User: A methionine at the very start of the chain is the only loop residue in an otherwise helical site on the lysozyme inhibitor LprI-like N-terminal domain-containing protein from Bradyrhizobium. What does a nanobody need to fit there?

Target: MRKPTAKETAAIRDCAARNADDLDAGERQCLFDLVVDPCANSKSSDAGKAVVVECYLVENSIWDALLNENYKSLLETVDDGQTAKARAMQRAWSAYRDTTCQFYDDKIQGSMSVTMHAACVTRESAQRAMPLKFFSRL

Starting nanobody: QVQLVESGGGLVQSGDSLRLSCTASGRISRFSAVGWYRQAPGKRRELVADIVYGVYTNYADSVKGRFTISRDNTKDTVYLQMNSLKPEDTAVYYCNARRFGLGEEYWGKGTQVTVSS

Computed backbone of the complex, before any changes:
């Protein structure tokens, strides 16, 4: 899988920063339009599903980096009791993402399942990044 | 903590095949990415192949068409089938697993693969 470009990375990070007070901004404002859609539109129709899946996972890698930065910042601002709870909520979210997104593999017969699964994990990462930033600023 | 244990390395001749195995102490289906890296003497560790979310498989250009990564969730094991081995494939091969969203990454201790001409 290719690395995101500096332009792709900046587009997502700047969108998130402009919408820092909107907990839904990952999905509402910043999802897919800045990286996935241009990436998928730049590919020929003959490239197949693996290329579109890569577009989703490239965007996911940007959201995952931002999410992990926000999670680390949160853990640096909390006491020991809060640390245990923050770790527990992040583990619960990760398990939710995995089981929810894996459901496409079980429900959809055929090749569309891998694309929907990739879109699902990208959406979940984008959605999670904003609340983690919010918690770290409290 | 999760432990990753590699096996299947050894000394073989050019053109031979080997199959590497990596067994996880926990459920391998809970990792976002699982795969193989290698490090030859005097070189940096490089990605050989990985599986991301079970939906995307990466291969290094140097191994495409010769190596195949797979996993068996019931055995918590990742495999690397290495066909048409070349002396340039000589390296220590490391199993790697990552959990995205948690910032967790785990490495095995490695298994030596040596390909003689």
């Amino acid at each position: 899988m290719r690395k995101p470009t500096a332009k792709e990375t900046a587009a997502i990070r700047d969108c998130a920063a402009r919408n820092a007070d909107d907990l839904d901004a990952g999905e509402r404002q910043c999802l897919f339009d800045l990286v996935v859609d241009p990436c998928a539109n730049s590919k020929s129709s003959d490239a197949g599903k693996a290329v579109v899946v890569e577009c989703y996972l490239v965007e996911n890698s940007i959201w995952d980096a931002l999410l992990n930065e926000n999670y680390k910042s949160l853990l640096e601002t909390v006491d020991d009791g809060q640390t245990a709870k923050a770790r527990a909520m992040q583990r619960a979210w990760s398990a939710y993402r995995d089981t929810t997104c894996q459901f496409y593999d079980d429900k959809i017969q055929g090749s569309m399942s891998v694309t929907m699964h990739a879109a699902c994990v990208t959406r979940e990462s984008a959605q999670r990044a904003m609340p983690l930033k919010f918690f770290s600023r409290l | 903590q999760v432990q990753l244990v590699e096996s299947g390395g050894g000394l073989v001749q050019s053109g031979d095949s080997l199959r590497l195995s990596c067994t996880a102490s926990g459920r391998i289906s809970r990792f976002s990415a699982v795969g193989w890296y290698r490090q030859a003497p005097g070189k940096r560790r490089e990605l050989v192949a990985d599986i991301v979310y079970g939906v995307y498989t990466n291969y290094a250009d140097s191994v495409k068409g010769r190596f195949t990564i797979s996993r068996d969730n019931t055995k918590d094991t990742v495999y690397l089938q290495m066909n048409s081995l070349k002396p340039e494939d000589t390296a220590v091969y490391y199993c790697n697993a990552r959990r995205f969203g948690l910032g967790e990454e785990y490495w095995g201790k490695g298994t030596q693969v040596t390909v003689s001409s």

Expert: We can compare each variant with the parent, the best design so far, numbering residues sequentially along each chain. All structures and outcomes here are computed, and no affinity is measured.

User: What do F100L and G103D do in the nanobody's CDR3? F100 packs on target D64, its backbone bonding to R97, while G103 grazes N68.

Expert: Predicted binding is reduced. L100 keeps those contacts and adds a backbone hydrogen bond to target S94, and D103 still grazes N68. Other bonds form, but CDR2 loses its contacts from V52 to target L57, Y53 to R97 and V55 to V114, perhaps a poor trade.

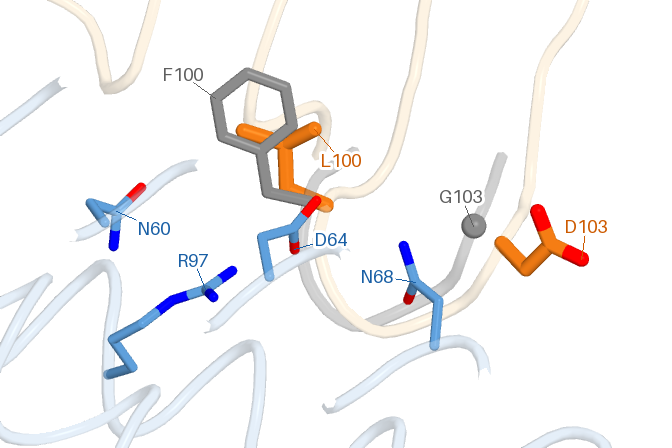
F100L and G103D near target N60, D64, N68 and R97, with old side chains gray, new ones orange and target residues blue. Only one of the repeated predictions is pictured each time, with dashes for its possible hydrogen bonds; the text counts only contacts that most of the models share.

User: And T57I with N58S, in CDR2? T57 has no lasting contact; N58 rests on target M1 and hydrogen-bonds to its backbone.

Expert: This variant ranks higher and becomes the parent. I57 makes no steady contact either. S58 keeps the bond without the packing, and binder D50 gains its own bond to M1's backbone. The smaller serine may make room, though I57 could also contribute.

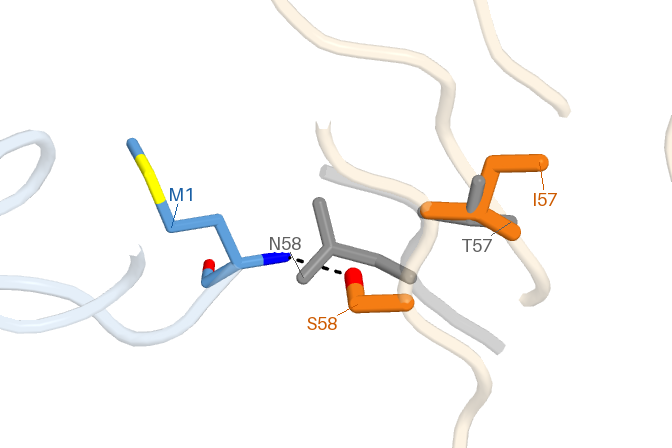
N58S and T57I near target M1.

User: What about Y56F with G101S? Y56 lies against target M1, V53, E54 and L57, bonding to E54. The G101 backbone bonds to target D64 and Q90.

Expert: The pair is expected to reduce affinity sharply, and no reliable pose emerges. Phenylalanine lacks the hydroxyl, and serine may crowd a close backbone approach, but their effects cannot be separated.

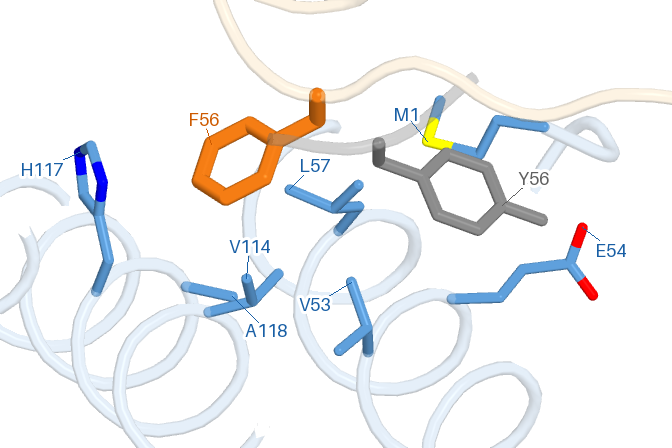
Y56F with target M1, V53, E54 and L57.

User: Next are D50E and Y53T. D50 bonds to target M1; Y53 packs on target L57, R97 and V121 and hydrogen-bonds to R97.

Expert: The variant ranks lower. E50 keeps its bond, but T53 touches only target H117, and binder Y56 loses its M1 packing and E54 bond. Threonine is probably too short to replace the ring.

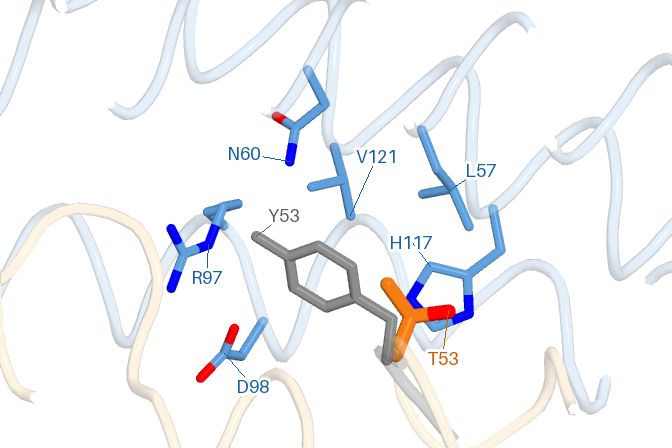
Y53T among target L57, R97, H117 and V121.

User: How do V52I and G101L fare? V52 contacts target M1 and L57, and G101 bonds to D64 and Q90.

Expert: Predicted binding is greatly reduced. The pose shifts, taking I52 to target M112 and L101 to A119 and R123, while binder D50 and Y53 let go of M1 and R97. The added bulk may not fit the original arrangement.

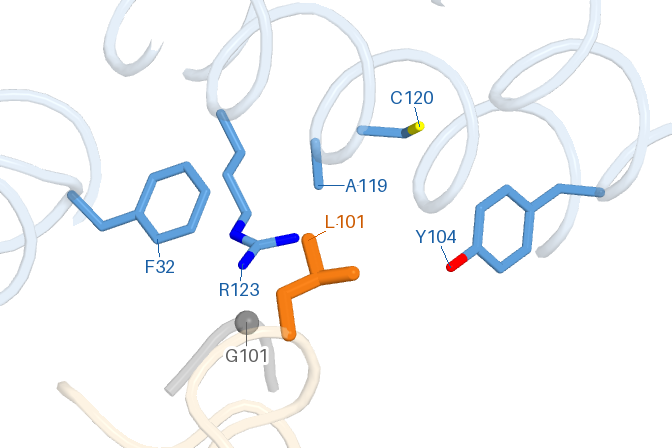
G101L near target A119 and R123, with the old binder laid onto the new pose.

User: Suppose S58N accompanies F100Y. S58 bonds to target M1, and F100 meets D64 and R97.

Expert: That is expected to reduce affinity. Y100 makes the same contacts as phenylalanine, while N58 packs on target M1 without the hydrogen bond. Losing that bond may be the cost.

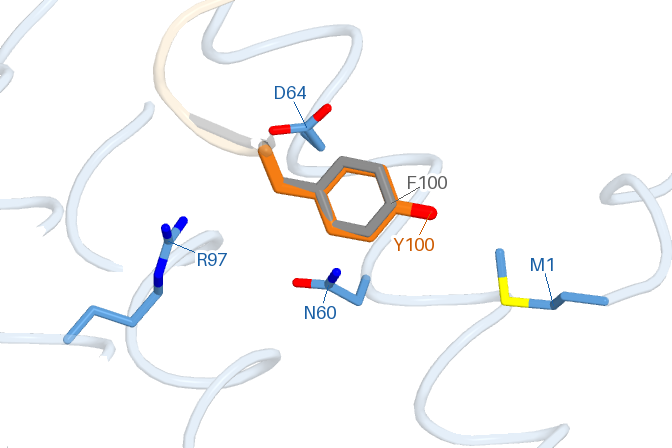
F100Y near target N60, D64 and R97.

User: What happens with V52P and Y56R? Both original residues touch target M1 and L57, and Y56 also reaches V53 and E54.

Expert: The variant ranks far lower, with no dependable pose. Proline could distort CDR2, and arginine brings charge to a largely nonpolar patch.

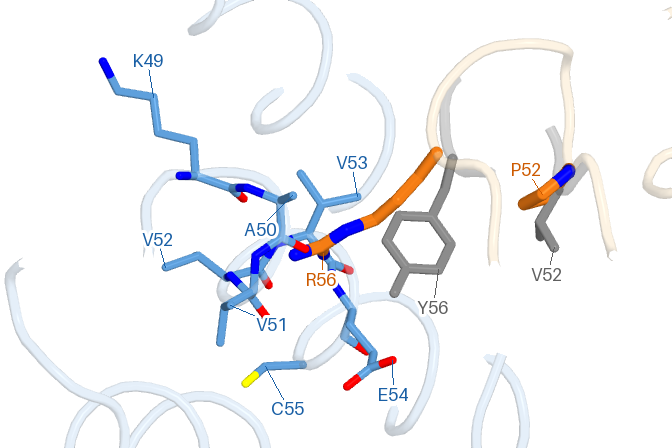
Y56R and V52P near target A50, V53 and E54, with the variant laid onto the parent's pose.

User: And R30S with S58N? R30, in CDR1, has no steady contact, while S58 bonds to target M1.

Expert: Predicted binding is reduced. S30 remains uninvolved, and N58 both packs on and bonds to target M1, but the bonds from binder D50 to M1 and Y56 to E54 disappear. Both returns to asparagine rank lower, suggesting that serine suits this spot better.

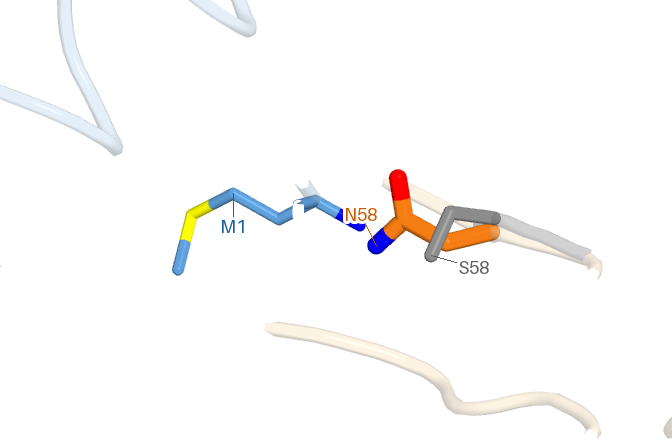
S58N beside target M1.

User: How about S32E and S58W? CDR1's S32 just brushes target R97, and S58 has its bond to M1.

Expert: These mutations are expected to reduce affinity substantially. E32 forms a salt bridge with target R97 but sits near the like-charged D98. W58 packs on target M1 and R2 without the bond. Binder Y53 loses R97 and V55 loses H117, so the new contacts may displace more useful ones.

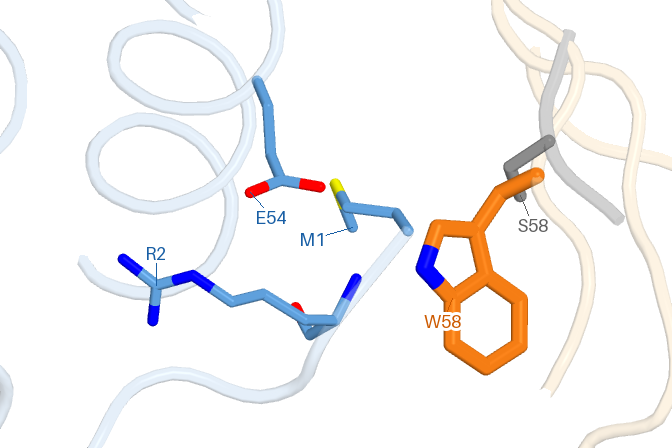
S58W with target M1, R2 and E54.

User: What if S32E comes with F100H? Both positions meet target R97, and F100 also rests on D64.

Expert: It ranks far lower, and the placement is too uncertain to read contacts. Repulsion from target D98 could contribute, as could the smaller, more polar ring.

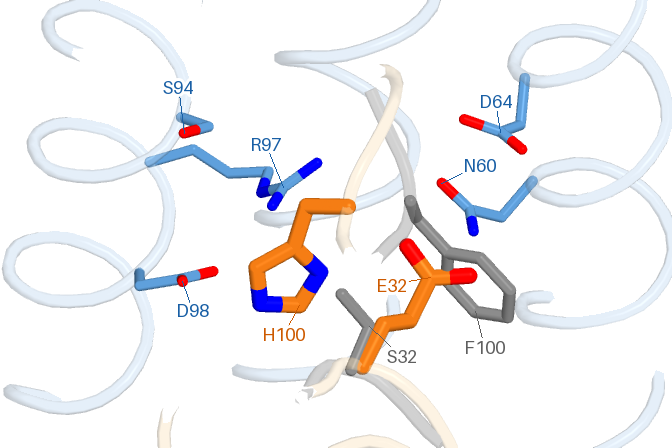
F100H and S32E near target D64, R97 and D98, with the variant laid onto the parent's pose.

User: Then Y56I with G103P? Y56 covers target M1, V53, E54 and L57, and this parent's G103 backbone bonds to N68.

Expert: Predicted binding falls steeply, leaving no trustworthy pose. Proline restricts the backbone and removes its NH, while isoleucine's branch near the backbone may fit poorly.

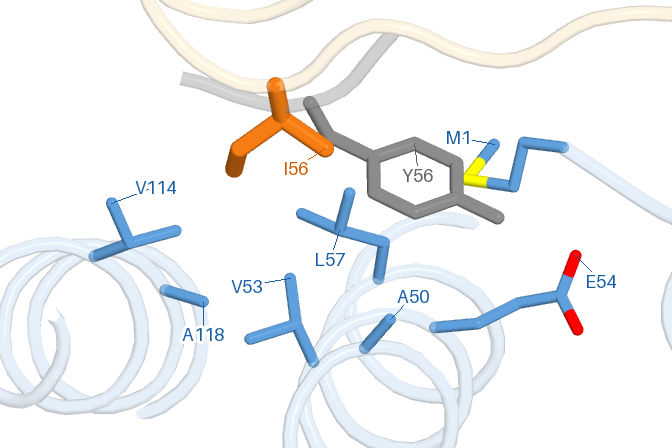
Y56I with target M1, V53, E54 and L57.

User: What of Y53L and F100H? Y53 spans target L57, R97 and V121; F100 contacts D64 and R97.

Expert: This variant ranks much lower. H100 keeps the old contacts. L53 packs on target L57, H117, A118 and V121 but leaves R97, and binder V55 and Y56 lose H117 and M1 respectively. Nonpolar packing may not replace tyrosine's hydrogen bond, though histidine could share the blame.

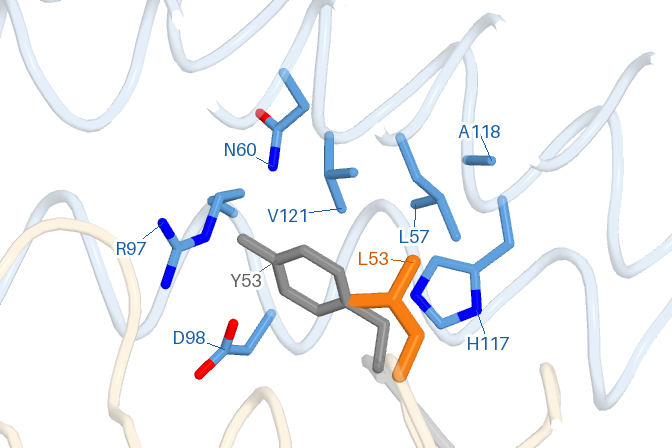
Y53L among target L57, R97, H117, A118 and V121.

User: And R30S with Y56L? R30 makes no lasting contact, and Y56 packs on target M1, V53, E54 and L57, bonding to E54.

Expert: The pair is expected to enhance affinity, giving a new parent. S30 stays out of contact, and L56 packs on the same target residues without the E54 bond. Binder Y53 also stops packing on target R97. The contacts don't explain the gain, but they suggest the hydroxyl at 56 is dispensable.

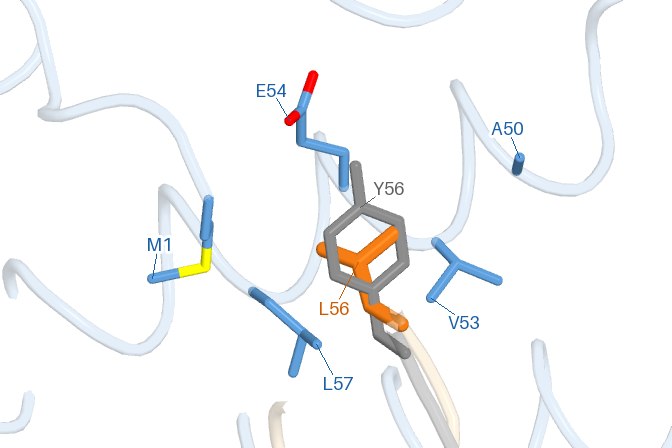
Y56L with target M1, V53, E54 and L57.

User: What do D50S and L102A do? D50 now packs on and bonds to target M1, while L102 lies on Q90, R91 and S94.

Expert: Predicted binding is heavily reduced, and no pose is convincing. Shortening both side chains probably removes support from CDR2 and CDR3 at once.

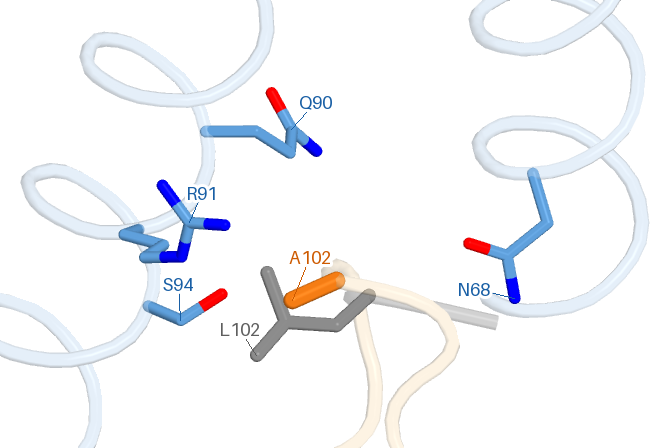
L102A near target Q90, R91 and S94.

User: And D50N with L102Y, changing those same contacts?

Expert: The variant ranks far lower. Y102 retains leucine's partners and adds target Y71 and a backbone bond to N68, but N50 hardly reaches M1. Aspartate's charge may matter at the target's amino terminus, or tyrosine may be too bulky.

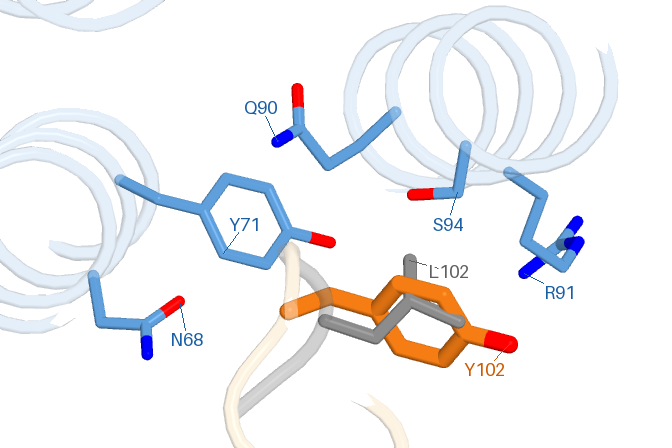
L102Y with target N68, Y71, Q90, R91 and S94.

User: How about V55K and G103N? V55 sits on target V114 and H117, and G103 bonds to N68.

Expert: They are expected to reduce affinity markedly. Both keep their contacts, with K55 adding a salt bridge to target D105 and N103 packing on N68. However, binder Y53 loses its R97 bond, and D50 and L56 stop packing on target M1 and V53. The larger side chains may unseat CDR2.

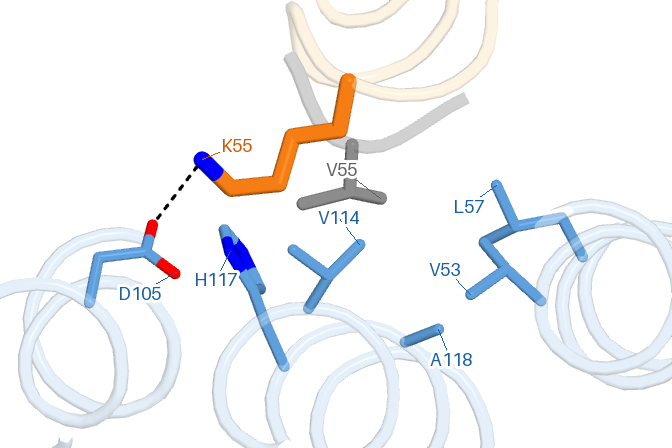
V55K near target D105, V114 and H117.

User: What about Y53G with L56K? Y53 bonds to target R97 and touches V121; L56 covers M1, V53, E54 and L57.

Expert: Predicted binding is greatly reduced, with no credible pose. Glycine removes the ring and its hydroxyl, and lysine probably suits the nonpolar patch poorly.

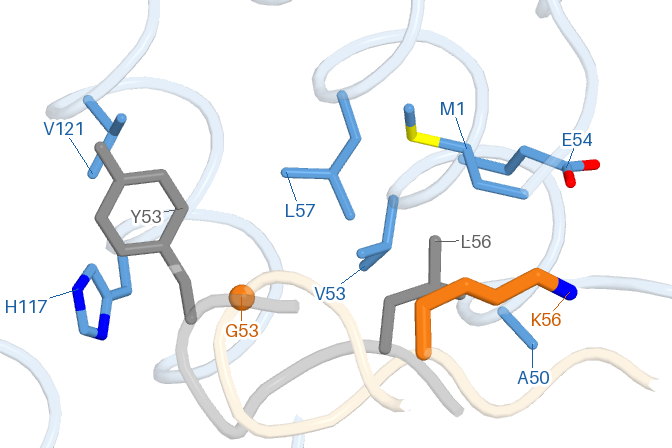
L56K and Y53G near target M1, V53, E54, L57 and V121.

User: Which design is best overall?

Expert: The one carrying R30S, Y56L, T57I and N58S. It ranks far higher than the start, with a confidently predicted interface.

Final nanobody: QVQLVESGGGLVQSGDSLRLSCTASGRISSFSAVGWYRQAPGKRRELVADIVYGVLISYADSVKGRFTISRDNTKDTVYLQMNSLKPEDTAVYYCNARRFGLGEEYWGKGTQVTVSS

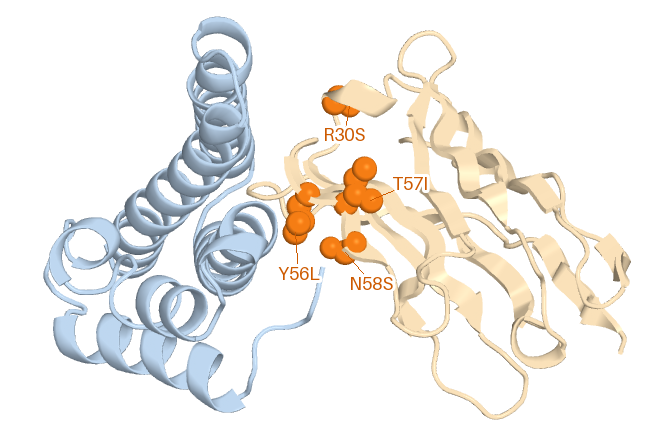
The final complex, target pale blue and binder pale orange, with side chains that differ from the start as orange spheres.

User: So what does this target want from a binder?

Expert: The predictions favor holding target M1 with backbone hydrogen bonds from binder D50 and a small S58, plus packing from framework L47. They favor compact nonpolar side chains in CDR2: V52 on target L57, V55 on V114 and H117, and L56 on M1, V53, E54 and L57. Binder Y53 supplies both a ring against target V121 and a bond to R97.

In CDR3, they favor F100 on target D64, L102 on Q90, R91 and S94, and glycines at 101 and 103, whose backbones bond to D64, Q90 and N68.

They disfavor prolines in these loops, positive charge at binder positions 55 and 56, glutamate at 32, and new contacts bought at the expense of those to target M1 or R97. Because every variant pairs two mutations, each single-residue preference remains an inference.